Single mutations in a minibinder against a DUF433 domain-containing protein

The target is a bacterial DUF433 domain-containing protein, and the binder is a small three-helix protein with a β-sheet.

Target sequence: MSQSVVKIDPEIMSGAPCFVGTRVPIQNLIDYLEGGDSIDEFLEDFPSVTREQVISFLEEAKDSVLARAV

Starting binder sequence: DVLKELKEAFNGLSYKSDKVNYLAILSDDEGLAVEFEYNGKKRVIYIGRSKLKKHKEEFIELLIKLKNAEGDSDLIIKILEEMEDFYKEIINQ

In silico complex, binder last:
Amino acid sequence: MSQSVVKIDPEIMSGAPCFVGTRVPIQNLIDYLEGGDSIDEFLEDFPSVTREQVISFLEEAKDSVLARAV
Amino acid sequence: DVLKELKEAFNGLSYKSDKVNYLAILSDDEGLAVEFEYNGKKRVIYIGRSKLKKHKEEFIELLIKLKNAEGDSDLIIKILEEMEDFYKEIINQ
Repeated sequence: MSQSVVKIDPEIMSGAPCFVGTRVPIQNLIDYLEGGDSIDEFLEDFPSVTREQVISFLEEAKDSVLARAV
Repeated sequence: DVLKELKEAFNGLSYKSDKVNYLAILSDDEGLAVEFEYNGKKRVIYIGRSKLKKHKEEFIELLIKLKNAEGDSDLIIKILEEMEDFYKEIINQ
């Protein structure tokens, strides 16, 4: 199992879920991807986030969706 | 550097009013956050350096409006909604 890359801390970004060790909300990644920006463009804007963290988040999201499969 | 400029002008701006429990403008090395709570809902608008630089004039205008709106809950809420709409617009460019 991959470690969680998301942390929720009420003292960070008003409790928005963020990448562990950063102040960068998960929603920012979602917004970039939905707007048509690449992962590379996201990492360029938020260098405290690593590509590994982004990939791990996406794999966890996939696993969460697939957990409903029989 | 746009983040340094905005930090000097707006960082640490914080207030509340009768309908807005919390509003703060906070900056860090990667972006500028507008954090706020009203109607029991906590929200954040976090804008990174490149988007801030590209849309500096519009964002400054919104921040000035927000600073000048202190004490007027209804106006603060309208400006925050305008800022959220603006944020969505610039992300989709």

Everything below, structures and outcomes alike, is computed rather than measured: the rankings come from a model's own score for the interface, and no binding has been tested.

Step 1 is E30H. Glu30 sits in a binder loop, where it packs against Phe46, Pro47 and Ser48 of the target and hydrogen-bonds to both the side chain and the backbone of Ser48. The mutation ranks lower than the starting design, which therefore remains the working design. The model does not place His30 with confidence, so no new contacts can be read. A likely reason is the loss of glutamate's negative charge, which histidine cannot supply.

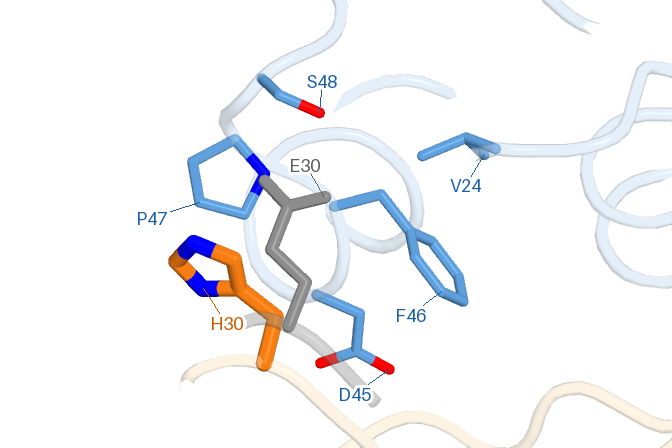
Close-up of E30H, with the old side chain in gray, the new one in orange and target residues Val24, Asp45, Phe46, Pro47 and Ser48 in blue. Each close-up shows one of several predicted models, with close polar atoms joined by dashes; the description keeps to bonds found in a majority of the models.

Step 2 is Y46D. Tyr46, on the fourth strand of the binder, packs against Met13, Val24, Pro25, Asn28 and Phe46 of the target, while its backbone hydrogen-bonds to Asn28. Computed binding goes down by a large margin, and Tyr46 stays. The position of Asp46 is uncertain in the model. Aspartate is small and charged, so it probably cannot replace an aromatic ring among these largely nonpolar neighbors.

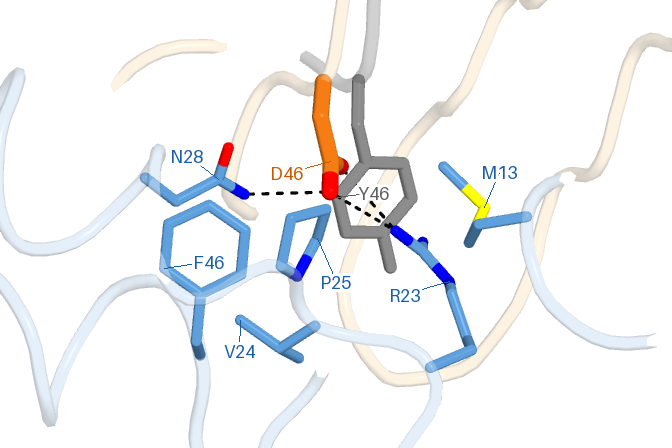
Close-up of Y46D, with target residues Met13, Arg23, Val24, Pro25, Asn28 and Phe46.

Step 3 is E30Q, back at the loop residue that contacts Phe46, Pro47 and Ser48. Glutamine is nearly the same size as glutamate and can still hydrogen-bond, but it is neutral, so this is a close test of the charge. The mutation is inferior by the score, and the working design keeps Glu30. Gln30 has no reliable placement. Because size and polarity barely change, the result fits the idea that the negative charge itself matters here.

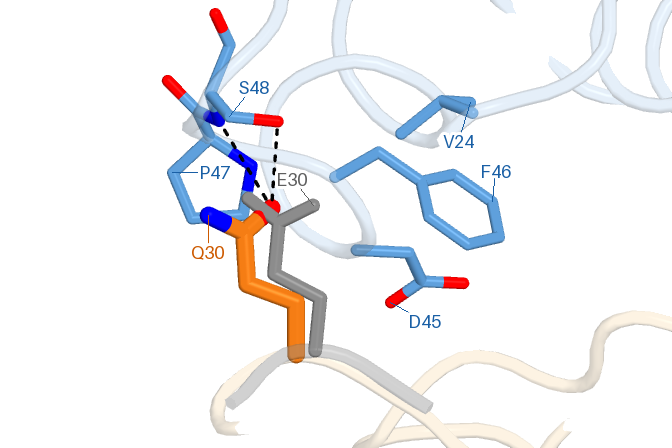
Close-up of E30Q, with target residues Val24, Asp45, Phe46, Pro47 and Ser48.

Step 4 is K51R. Lys51, on the second helix of the binder, packs against the target's Tyr32. Swapping one positive side chain for another leaves the ranking essentially unchanged, and the working design retains lysine. Arg51 still packs against Tyr32 and also forms a salt bridge with the target's Asp37. The preserved positive charge may explain why so little changes, though the added salt bridge brings no visible gain.

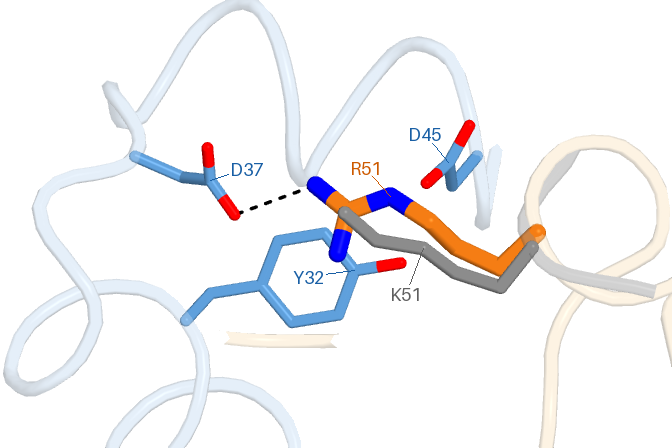
Close-up of K51R, with target residues Tyr32, Asp37 and Asp45.

Step 5 is Y46H. This again replaces the tyrosine that packs against Met13, Val24, Pro25, Asn28 and Phe46, this time with a smaller aromatic ring. The mutation is predicted to impair binding, so Tyr46 is kept. The model gives no dependable position for His46. The smaller, more polar ring probably fills this mostly nonpolar site less well than tyrosine does.

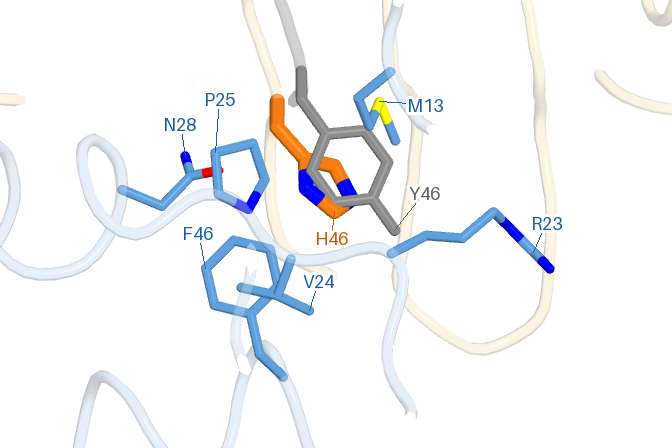
Close-up of Y46H, with target residues Met13, Arg23, Val24, Pro25, Asn28 and Phe46.

Step 6 is A24K. Ala24 lies on the second strand of the binder and has no steady contact with the target. The mutation ranks higher, and Lys24 is carried forward into the working design. Lys24 itself comes only marginally close to the target's Ser14. Elsewhere, the binder's Tyr22 gains a hydrogen bond to Ser14 and Asn92 begins to pack against Gly35, while Ser50 loses its hydrogen bond to Asp45. These shifts are mixed, and the contacts do not clearly explain the gain.

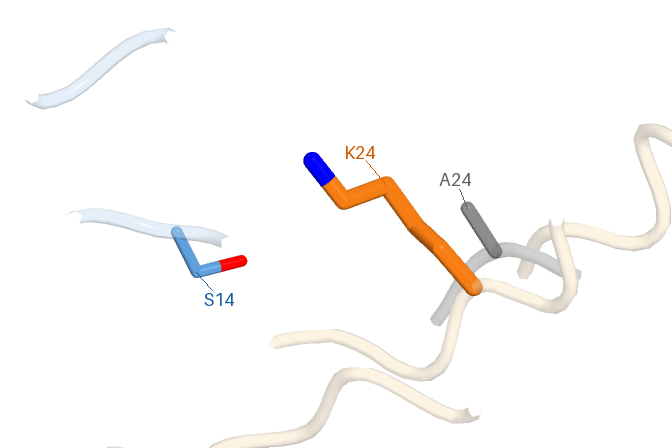
Close-up of A24K, with target residue Ser14.

Step 7 is V44Y. Val44, on the fourth strand, packs against the target's Met13. The larger aromatic side chain is computed to be unfavorable, and Val44 remains. Yet Tyr44 touches more of the target, packing against Met13, Ala16 and Pro25. Glu35 also gains a salt bridge with Arg23, and Ser50 regains hydrogen bonding to Asp45, while Asn92 loses its packing on Gly35. More contacts do not mean a better score here; the extra bulk may carry a cost that the contact pattern does not show.

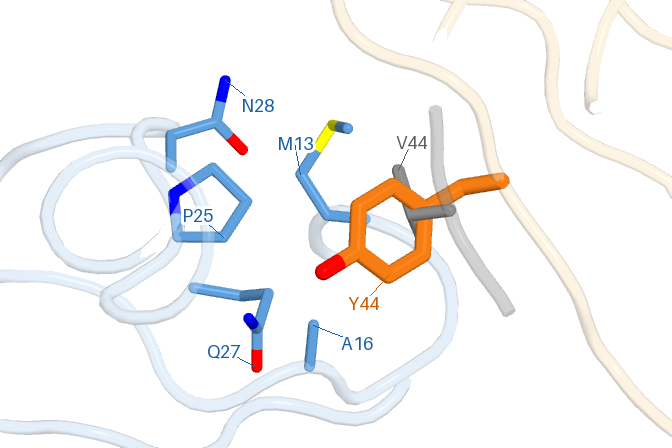
Close-up of V44Y, with target residues Met13, Ala16, Pro25, Gln27 and Asn28.

Step 8 is E35W. Glu35, on the third strand, packs against Met13 and hydrogen-bonds to both the side chain and the backbone of the target's Ser14. Computed binding goes down sharply, and the working design keeps glutamate. Trp35 cannot be placed with confidence. Tryptophan is bulky and mostly nonpolar, so it is a poor substitute for an acid that hydrogen-bonds to a serine.

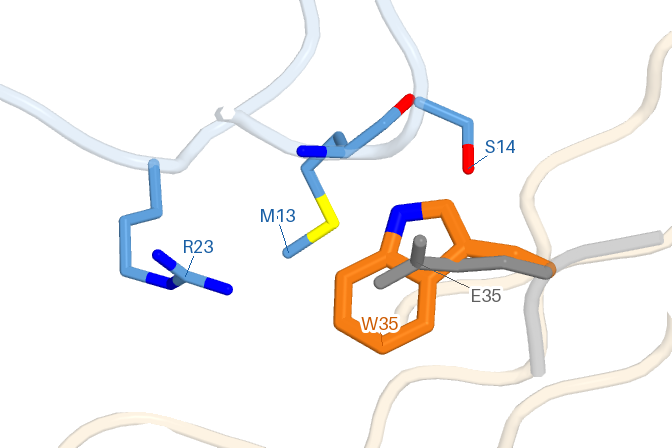
Close-up of E35W, with target residues Met13, Ser14 and Arg23.

Step 9 is E30R, which reverses the charge of the loop residue that holds Ser48 and packs against Phe46 and Pro47. The mutation ranks much lower, and Glu30 stays. The modelled position of Arg30 is unreliable. Turning a negative side chain into a larger positive one is computed to be more damaging than the neutral glutamine, which again suggests that this site favors negative charge.

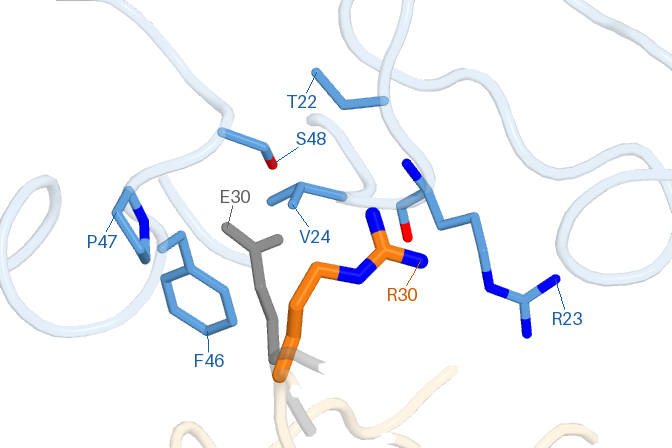
Close-up of E30R, with target residues Thr22, Arg23, Val24, Phe46, Pro47 and Ser48.

Step 10 is G48M. Gly48, on the fourth strand, makes only marginal contact with the target's Phe46. By the score, the methionine variant is greatly inferior, and glycine is retained. Met48 has no confident placement. Glycine has no side chain beyond a hydrogen atom, so the likely problem is a lack of room for a long one.

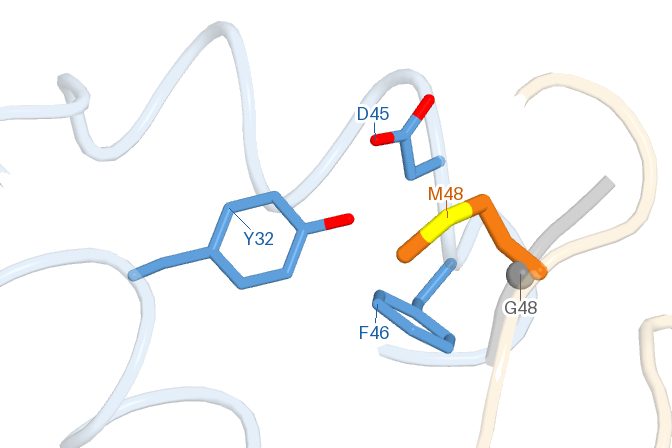
Close-up of G48M, with target residues Tyr32, Asp45 and Phe46.

Step 11 is Y87L. Tyr87, on the third helix of the binder, packs against the target's Asp31. This mutation is predicted to impair binding severely, and Tyr87 stays in the working design. The model is unsure where Leu87 sits. Leucine lacks both the aromatic ring and the polar hydroxyl group, and either loss could matter beside an aspartate.

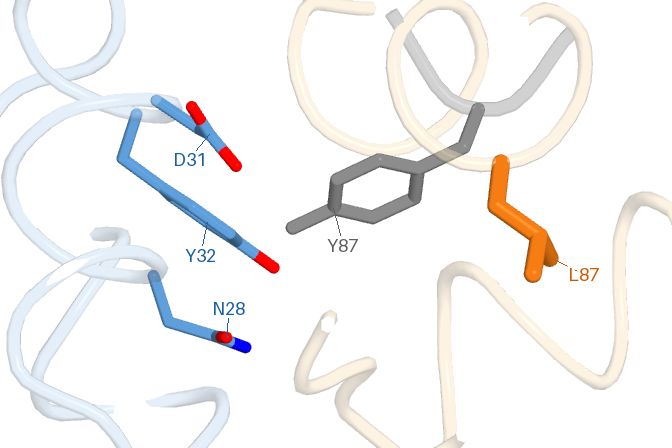
Close-up of Y87L, the variant laid onto the earlier design's pose, with target residues Asn28, Asp31 and Tyr32.

Step 12 is L23V. Leu23, on the second strand, has no steady contact with the target, and the change only trims a nonpolar side chain. The variant is superior by the score, so Val23 joins Lys24 in the working design. Val23 does not touch the target either. Elsewhere, Ser50 regains a hydrogen bond to Asp45 and Asn92 loses its packing on Gly35. The effect is presumably indirect, and the contacts do not settle how it arises.

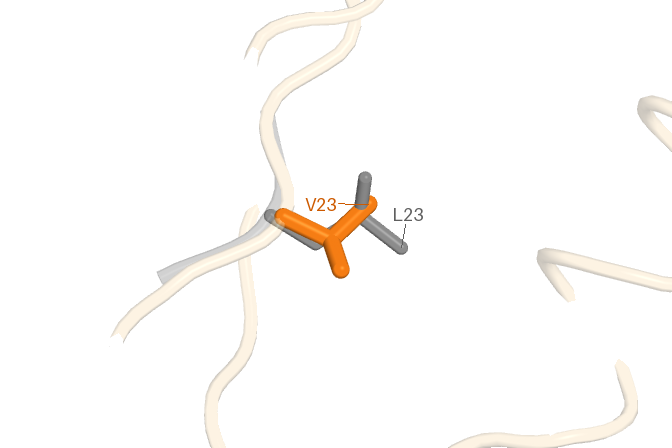
Close-up of L23V, with no target residue close enough to be drawn.

Step 13 is Y46W. The residue at stake is again the tyrosine packed among Met13, Val24, Pro25, Asn28 and Phe46, now exchanged for a larger aromatic. Computed binding falls far below that of the working design, which keeps Tyr46. Trp46 is not confidently positioned. Aromatic character alone is evidently not enough for the model; tryptophan's greater size probably does not suit the site.

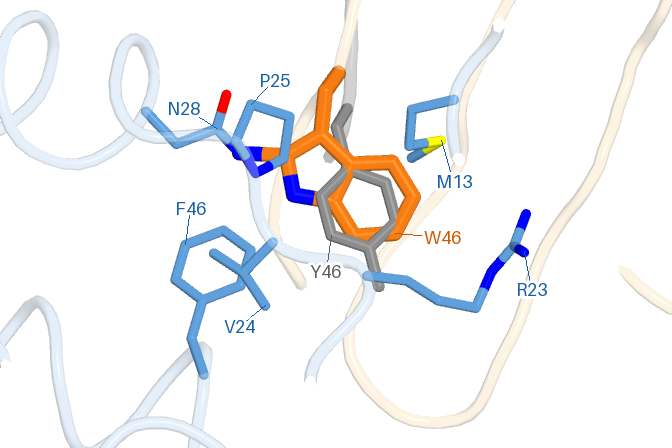
Close-up of Y46W, with target residues Met13, Arg23, Val24, Pro25, Asn28 and Phe46.

Step 14 is E35R, a charge reversal at the residue that packs against Met13 and hydrogen-bonds to Ser14. It is computed to be highly unfavorable, and Glu35 is kept. No trustworthy position emerges for Arg35. The target's own Arg23 lies in this region, so a second positive charge may be repelled.

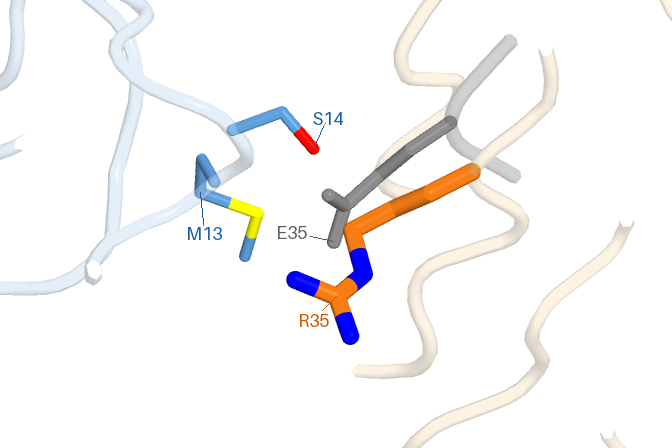
Close-up of E35R, with target residues Met13 and Ser14.

Step 15 is V44E, which puts a longer, charged side chain where Val44 packs against Met13. The mutation ranks lower, leaving valine in place. Glu44 packs against Ala16 and Pro25 but no longer against Met13, and Tyr22 loses its hydrogen bond to Ser14. A charged group is probably a poor match for a nonpolar methionine.

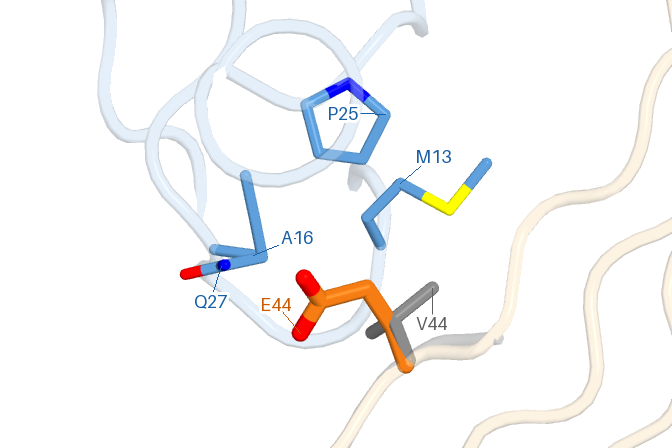
Close-up of V44E, with target residues Met13, Ala16, Pro25 and Gln27.

Step 16 is V44L, a purely nonpolar enlargement at the same position on Met13. Computed binding goes down by a wide margin, and Val44 stays. Leu44 keeps the packing on Met13 and adds Pro25, but Tyr22 loses both its hydrogen bond to Ser14 and its packing there. Since leucine is as nonpolar as valine, its larger size is the likelier difficulty.

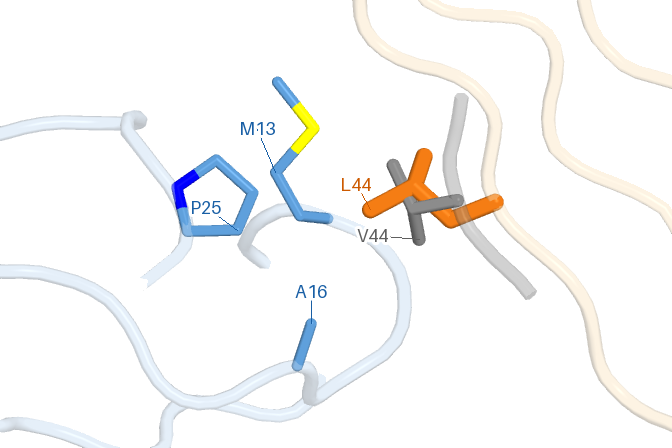
Close-up of V44L, with target residues Met13, Ala16 and Pro25.

Step 17 is I91F. Ile91, on the third helix, packs against the target's Asp31 in the working design. The mutation ranks far higher, and Phe91 is carried forward with Lys24 and Val23. Phe91 packs against both Asp31 and Tyr32. Ser50 also gains a backbone hydrogen bond to Asp45, while Tyr22 loses its packing on Ser14. The aromatic ring probably offers a broader surface to Tyr32, itself aromatic.

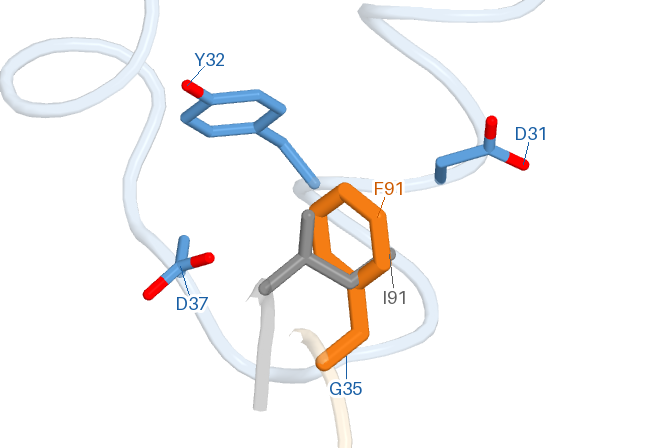
Close-up of I91F, with target residues Asp31, Tyr32, Gly35 and Asp37.

Step 18 is V44Y once more, now in a binder that also carries Val23 and Phe91. Val44 still packs against Met13. The mutation is again inferior by the score, and valine remains. Tyr44 reaches Met13, Ala16 and Pro25 as before, Glu35 gains a salt bridge with Arg23, and Lys42 packs against Ser14. The added contacts fail to compensate in either background, which is consistent with a cost for bulk at this position.

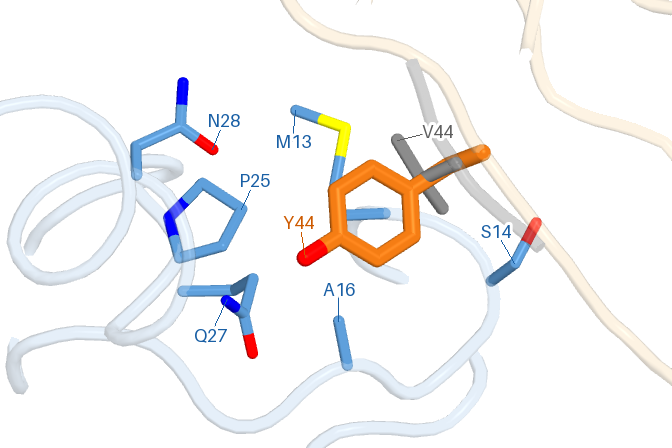
Close-up of V44Y in the later background, with target residues Met13, Ser14, Ala16, Pro25, Gln27 and Asn28.

Step 19 is E35T, which replaces the acid contacting Met13 and Ser14 with a small, neutral, polar residue. It is predicted to impair binding, and Glu35 is retained. Thr35 keeps a hydrogen bond to Ser14 but loses the packing on Met13 and the hydrogen bond to the Ser14 backbone. The shorter side chain probably cannot cover both neighbors.

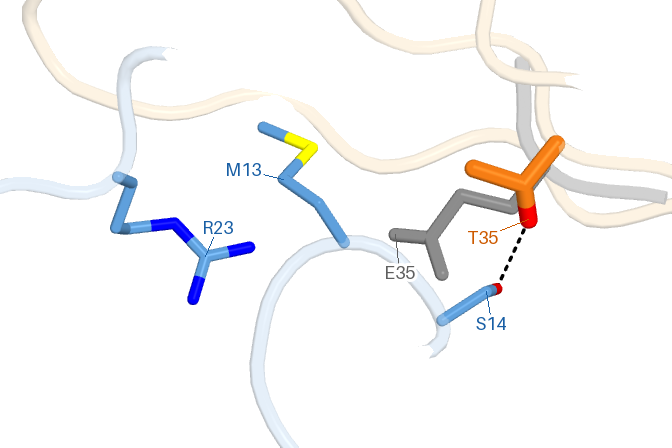
Close-up of E35T, with target residues Met13, Ser14 and Arg23.

The best design overall is therefore the one reached at step 17, which carries A24K, L23V and I91F and ranks far above the starting binder.

Final binder sequence: DVLKELKEAFNGLSYKSDKVNYVKILSDDEGLAVEFEYNGKKRVIYIGRSKLKKHKEEFIELLIKLKNAEGDSDLIIKILEEMEDFYKEIFNQ

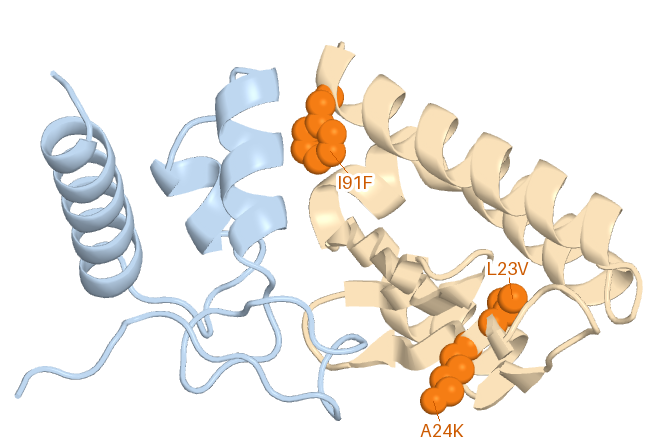
The whole final complex, with the target in pale blue, the binder in pale orange and the side chains that differ from the starting design as orange spheres.

Taken together, the predictions favor a binder that keeps a few specific side chains and changes little around them. At position 46, they favor tyrosine in the pocket formed by Met13, Val24, Pro25, Asn28 and Phe46: a small acid, a smaller ring and a larger ring all rank lower. At position 30, they favor glutamate beside Ser48, with neutral replacements inferior and a positive one worse still. At position 35, glutamate again does best, next to Met13 and Ser14; a bulky aromatic, a positive charge and a short polar residue all lose ground.

Against Met13, position 44 calls for a compact nonpolar side chain. Every larger replacement ranks lower, even those that touch more of the target, so counting contacts is a poor guide there. Position 48 appears to need glycine, though only methionine is tested. On the third helix, an aromatic residue is favored at position 91, facing Asp31 and Tyr32, and tyrosine outranks leucine at position 87. Position 51 accepts either lysine or arginine near Tyr32 and Asp37.

The gains from Lys24 and Val23 are real in the ranking but unexplained by direct contacts, so they are better treated as observations about this binder than as rules for the target. What to avoid is clearer: positive charge at positions 30 and 35, added bulk at positions 44 and 48, and any of the tested replacements for Tyr46.